# Side-chain changes in a minibinder against an Asgard SCP2 domain-containing protein

The starting design is a 68-residue minibinder with three helices, modelled against an SCP2 domain-containing protein from the Asgard group.

Target sequence: MYWTLIDMIVNQSGDFIGTLLAEVFRRELLSDRKREKVKKWRISLLLDTDYYPVSINFNNGISIKKGIIKDPDITMTTSMQTIIDITKGKISAFQALRKGELKIKGILRHPLAAIRLYRFMIPALGG

Starting design: DSKIAMKLMKAFFDVESKIEEVKKTDPKLAAKFKKKSLKIVSDDNDSKAAFKRYIKQFESLIKEIDAA

A model of the two together, with the target as the first chain:
Amino acid sequence: MYWTLIDMIVNQSGDFIGTLLAEVFRRELLSDRKREKVKKWRISLLLDTDYYPVSINFNNGISIKKGIIKDPDITMTTSMQTIIDITKGKISAFQALRKGELKIKGILRHPLAAIRLYRFMIPALGG
Amino acid sequence: DSKIAMKLMKAFFDVESKIEEVKKTDPKLAAKFKKKSLKIVSDDNDSKAAFKRYIKQFESLIKEIDAA
């Protein structure tokens, strides 16, 4: 029951990155407190990687689709190698940001969204 | 406005940077500061007054970390 509800909150289209992100997000949403906070978010995120771009919409749940969206609130730009390095603990997400291997756009227009996404995405990736 | 947003983002990342430094030598203490940081910006208020409050809270946490 509990796992089935989380599956219904996080939707994806079956592509490689979408499947990985969905598993990561569902794990973070095991916390009832975190799940209730995230359900209230209204944030559009573009994750731009060297593999392909992925659009992530936080709107009473999480929808993950391959491709770009117009005028996302936040854009995170990184490589799949950087994601792997963070996951393995080779570098921290903060060090990746400081070195320019992870970039975040939209932080001045949407600073609260940027903070919320950073706090959610970084633990989800293992970092 | 972009100046207050920049101050907020700077204060947030300064806290993150200081916690990462503490983590190198005292992971339990770093976890304590991380929990305190997570309580800041816990609502959906984007008013100028709310941003000033968040900045003050992050700056107070920076002082607490520096004093530890």

Binder helix 1 lies along a hydrophobic stretch of the target, running from Leu108 past Ile115 and Tyr118 to Phe94. Helix 2 and the following loop meet the target's Arg119 and Arg116, while helix 3 rests against its Pro111 and Leu112.

All structures are computed, and outcomes reflect predicted interface quality rather than measured affinity. Each variant is built from, and compared with, the best design so far, called the working design. Changes always refer to binder residues.

## 1. S17T and I40L

Together, S17T and I40L leave the ranking essentially unchanged. In helix 1, Ser17 rests against target Phe94, whereas threonine only grazes Phe94 and Arg98. Loop residue 40 keeps its backbone hydrogen bond to target Arg119, which needs no particular side chain. The starting design remains the working design.

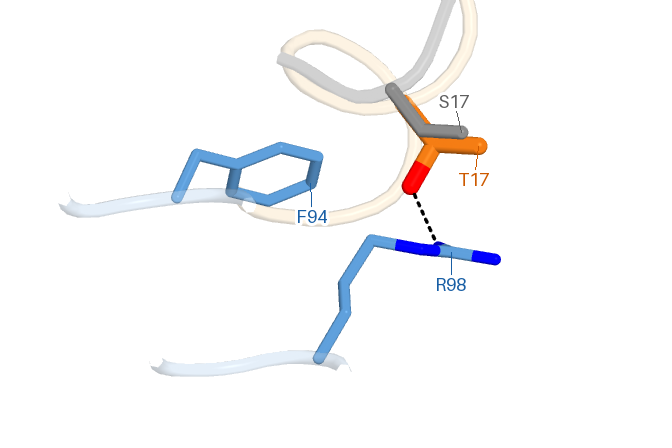
S17T beside target Phe94 and Arg98, with the old side chain gray, the new one orange and target residues blue. Only one of the repeated predictions is pictured each time, with dashes for its possible hydrogen bonds; a bond that most other predictions lack is treated as absent in the text.

## 2. F12L

F12L is expected to hurt greatly. Phe12, in helix 1, lies against target Ile115 and Tyr118; with leucine, the model finds no reliable binding arrangement. A smaller aliphatic side chain probably cannot replace the broad aromatic ring. The change is dropped.

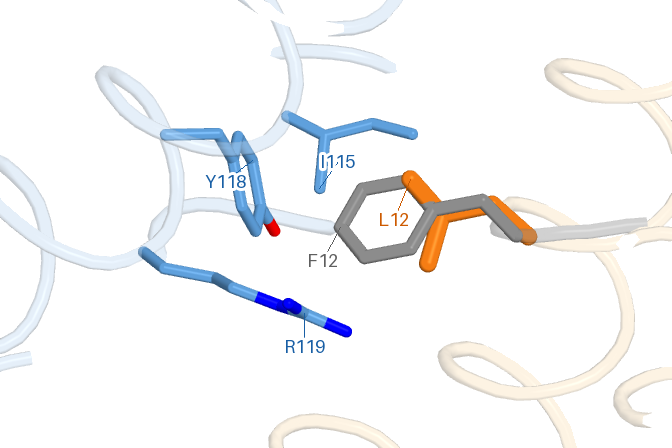
F12L, overlaid on the earlier pose, with target Ile115, Tyr118 and Arg119.

## 3. A5V, S17G and L38D

With A5V, S17G and L38D, the binder ranks far better. In helix 1, Val5 keeps alanine's contact with target Leu108 and also reaches Pro111, while Gly17 largely withdraws from Phe94. In helix 2, Asp38 replaces leucine's nonpolar contact with a salt bridge to target Arg119. Fuller packing and charge pairing are both plausible causes, but neither is isolated. This variant becomes the working design.

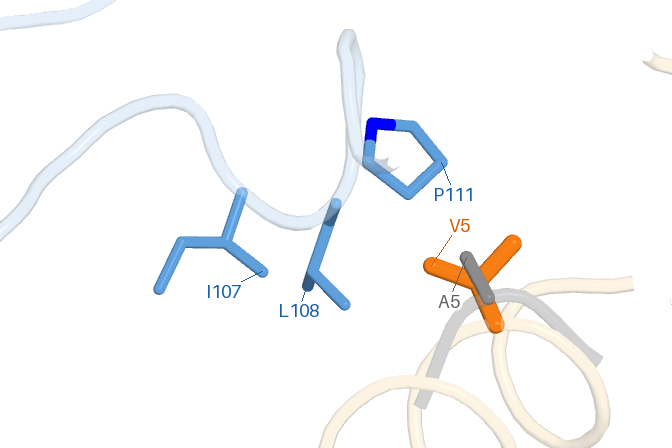
A5V with target Ile107, Leu108 and Pro111.

## 4. D44M

The predicted effect of D44M is strongly negative. Loop residue Asp44 forms a salt bridge with target Arg116; methionine instead touches Leu112 and bonds to Arg116 through its backbone. Although new polar contacts appear elsewhere, binder residues 37, 40 and 43 lose their backbone hydrogen bonds to the target arginines. The aspartate probably helps position this whole segment, and it is retained.

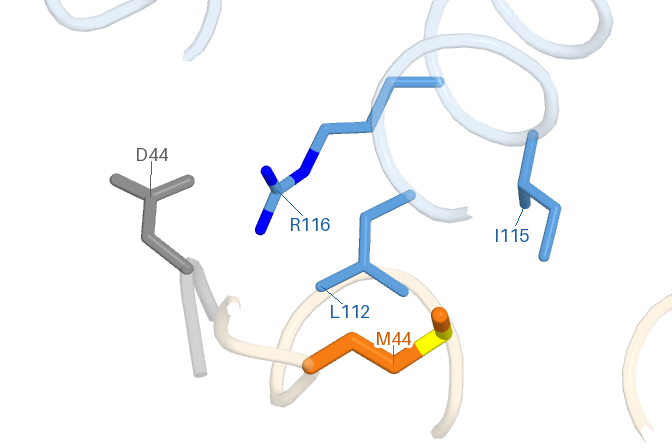
D44M with target Leu112, Ile115 and Arg116, the old binder overlaid on the new pose.

## 5. K34R and F58A

A binder carrying K34R and F58A is much less likely to bind, by the model. Lys34 in helix 2 and Phe58 in helix 3 only brush target Arg119, and neither replacement holds a steady contact. Such small differences explain little, though removing a large ring may weaken the binder's own core. Neither change is kept.

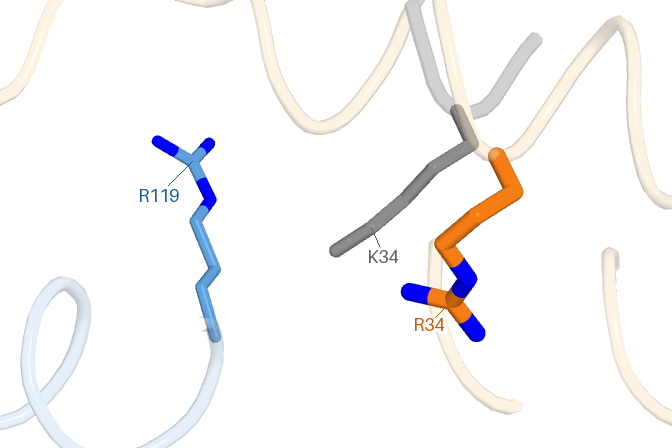
K34R near target Arg119.

## 6. E16L and F58L

The combination of E16L and F58L ranks worse. In helix 1, Leu16 preserves glutamate's contact with target Tyr118 and adds Phe94, while Leu58 loses the faint contact with Arg119. The added hydrophobic contact is not enough to improve the pair, and the cost cannot be assigned to either change. The working design stands.

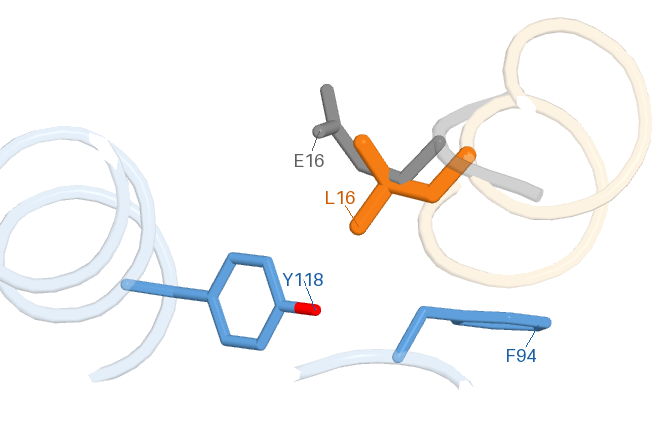
E16L with target Phe94 and Tyr118.

## 7. K24V and D43Y

K24V with D43Y is expected to give a much weaker binder. Val24, in helix 1, gives up lysine's marginal contact with target Gln95. In the loop, Asp43 makes a backbone hydrogen bond to target Arg116, which Tyr43 merely skims. Tyrosine may distort the loop, although K24V could also contribute. Both are discarded.

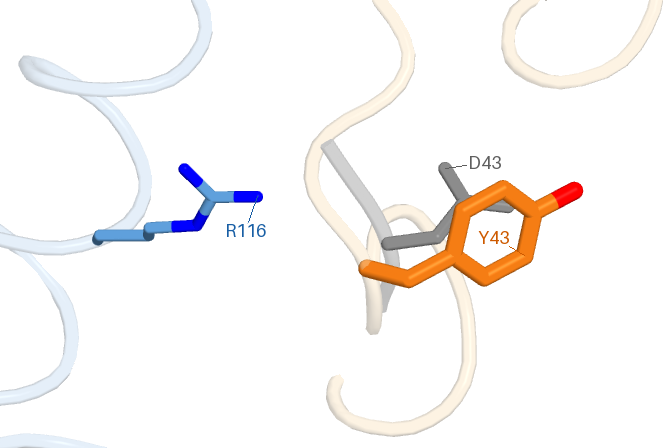
D43Y beside target Arg116.

## 8. L8R, D44N and F58Y

L8R, D44N and F58Y together rank far worse, and no dependable pose emerges. Leu8 in helix 1 and Phe58 previously had only glancing contacts with target Pro111 and Arg119, respectively. Asparagine removes the charge that Asp44 pairs with target Arg116, but the other changes could matter as much. None is carried forward.

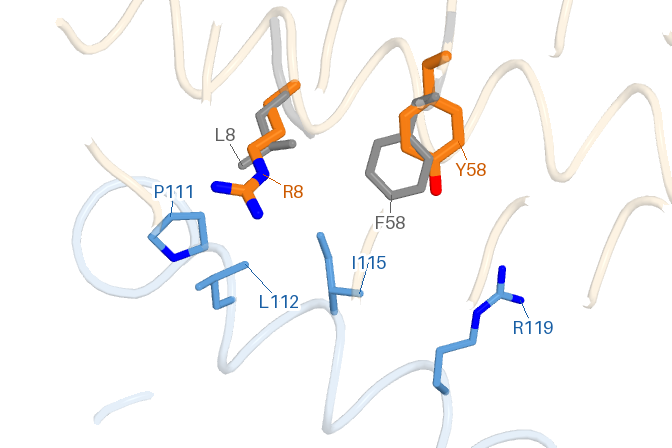
L8R and F58Y with target Pro111, Leu112, Ile115 and Arg119.

## 9. L8K

On its own, L8K has a large negative predicted effect, leaving the binder's placement uncertain. Leu8 scarcely reaches target Pro111, so lost contact is an unlikely explanation. Leucine may instead support the binder's packing at a spot poorly suited to charge, which would also fit the L8R variant. Leu8 stays.

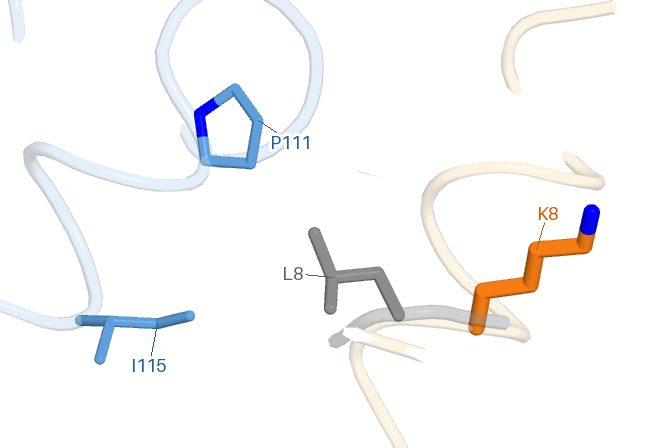
L8K near target Pro111 and Ile115.

## 10. S37I

S37I is expected to hurt substantially. At this helix 2 position, a backbone hydrogen bond to target Arg119 gives way to nonpolar contact. Binder Ile40 also loses its bond to that arginine, which now engages binder Glu16 and Lys34. The bulkier, branched side chain seems to displace Arg119 from its backbone partners. Serine is kept.

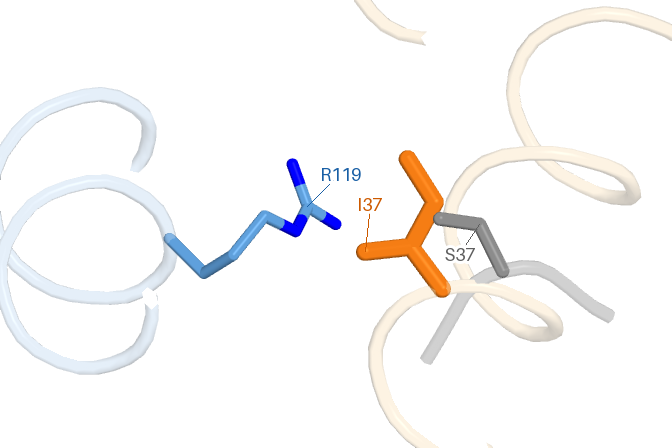
S37I beside target Arg119.

## 11. L8F, F13Y and Y54F

The model finds binding much less likely with L8F, F13Y and Y54F, and the pose shifts. Phe8 reaches target Ile115, while Tyr13 in helix 1 trades target Leu97 and Tyr118 for Phe94. Position 54, in helix 3, stays peripheral. Binder Phe12 loses Ile115 and Arg119, and Val5 loses Leu108. Added bulk may unseat helix 1, but no single change can be blamed. The variant is set aside.

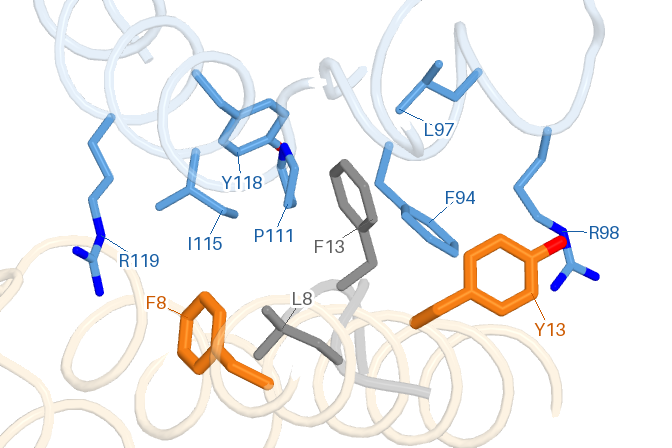
F13Y and L8F with target residues including Phe94, Leu97, Ile115 and Tyr118.

## 12. V5F, F12M and Y54L

Combining V5F, F12M and Y54L ranks far worse and yields no trustworthy pose. The changes replace Val5 against target Leu108 and Pro111, Phe12 against Ile115, Tyr118 and Arg119, and the lightly engaged Tyr54. The result echoes F12L, consistent with a need for that ring, though Phe5 might also crowd its site. All are dropped.

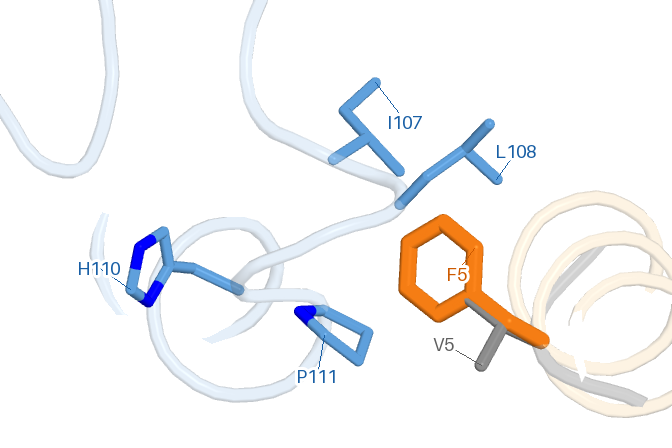
V5F, overlaid on the earlier pose, with target Ile107, Leu108, His110 and Pro111.

## 13. M6R

M6R is expected to help. In the working design, Met6 of helix 1 only grazes target Leu108. Arginine settles against it, and binder Phe13 gains contact with target Ile107. The arginine's aliphatic stem probably covers the leucine while its charged tip stays solvated. M6R joins the working design.

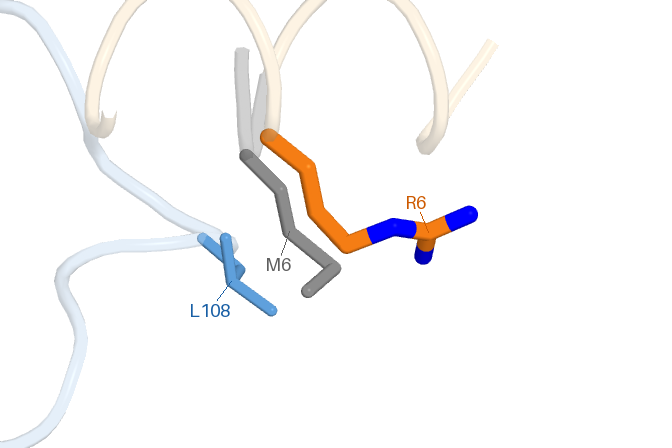
M6R beside target Leu108.

## 14. E16M and D38E

The predicted effect of E16M with D38E is strongly negative. Met16 keeps target Tyr118 but loses Phe94, which Glu16 reaches in the working design. Glu38 retains its charge yet loses both the salt bridge and the backbone hydrogen bond to target Arg119. This suggests that side-chain length matters at position 38, although E16M may share the cost. Neither is adopted.

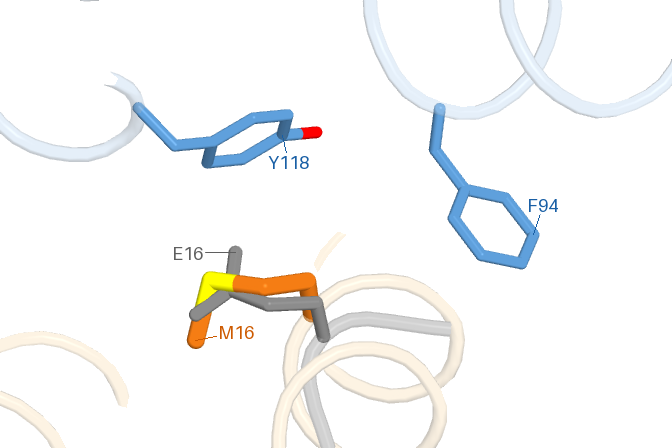
E16M with target Phe94 and Tyr118.

## 15. S2I

S2I makes no appreciable difference to the ranking. Ser2, at the start of helix 1, has no stable target contact, whereas isoleucine leans on Leu108. That residue is already covered by binder Val5 and Arg6, so further packing may add little. Ser2 remains.

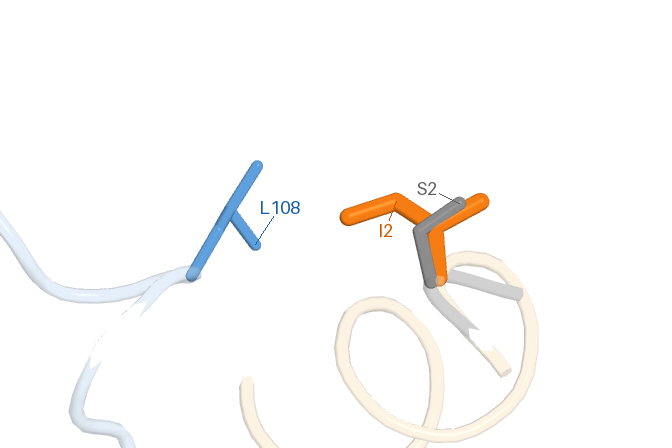
S2I beside target Leu108.

## 16. D43G

With D43G, the design is expected to be a weaker binder. The backbone hydrogen bond to target Arg116 survives, so the contacts do not explain the decline. Aspartate may favor a loop shape that neither flexible glycine nor bulky tyrosine holds as well. Asp43 is retained.

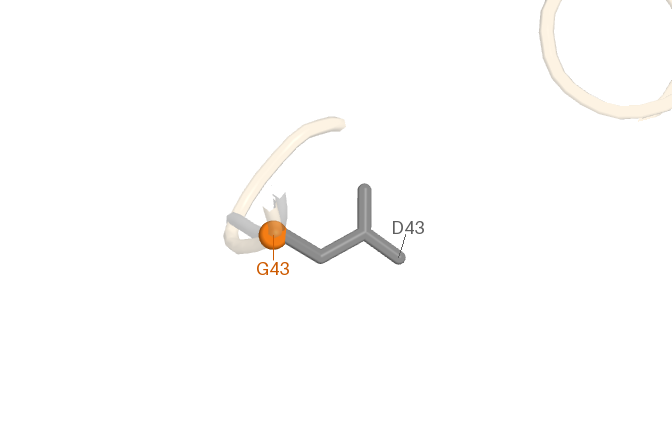
D43G, with no target residue close enough to be drawn.

## 17. E20D and V41A

The pair E20D and V41A ranks better. In helix 1, the shorter Asp20 preserves glutamate's hydrogen bond to target Ser92 and its contact with Phe94. In the loop, Val41's backbone bond to target Arg119 is lost, and Ala41 sits lightly against Leu112, Ile115 and Arg119. These contacts offer no clear reason for the gain, and neither change is isolated. Both are kept.

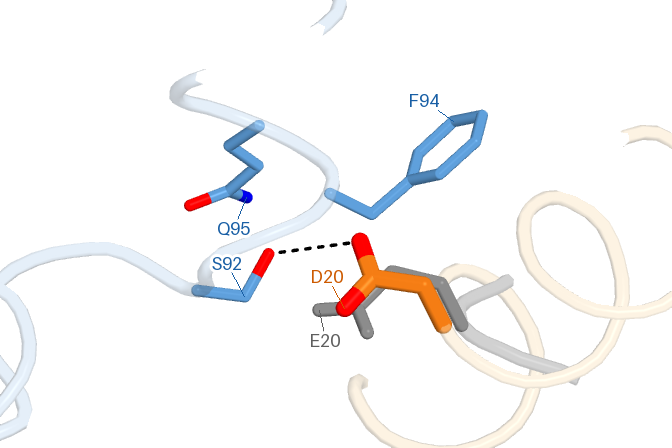
E20D with target Ser92, Phe94 and Gln95.

## The final design and the target's preferences

The best design overall carries A5V, M6R, S17G, E20D, L38D and V41A. It ranks far better than the start, and its interface is predicted with confidence.

Final design: DSKIVRKLMKAFFDVEGKIDEVKKTDPKLAAKFKKKSDKIASDDNDSKAAFKRYIKQFESLIKEIDAA

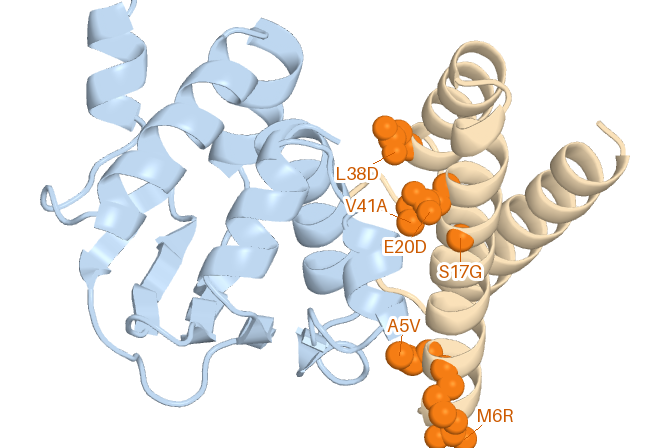
The final complex, with the target pale blue, the binder pale orange and side chains that differ from the start as orange spheres.

The predictions favor a closely fitted hydrophobic face on helix 1. Binder Val5 and the stem of Arg6 cover target Leu108, Met9 meets Ile107, Pro111 and Ile115, and aromatic Phe12 and Phe13 span Ile115, Tyr118, Leu97 and Phe94. Asp20 adds a hydrogen bond to target Ser92, and Phe51 in helix 3 covers Pro111 and Leu112.

Opposite the target's arginines, the model prefers short acidic side chains and accessible backbone: Asp38 pairs with Arg119 and Asp44 with Arg116, supported by backbone bonds from Ser37, Ile40 and Asp43.

Single changes argue against leucine at binder position 12, lysine at 8, isoleucine at 37, glycine at 43 and methionine at 44. Replacing Glu16 or Phe58 is disfavored too, though only in combinations. Above all, the predictions discourage trading the polar network around the target's arginines for extra hydrophobic contact.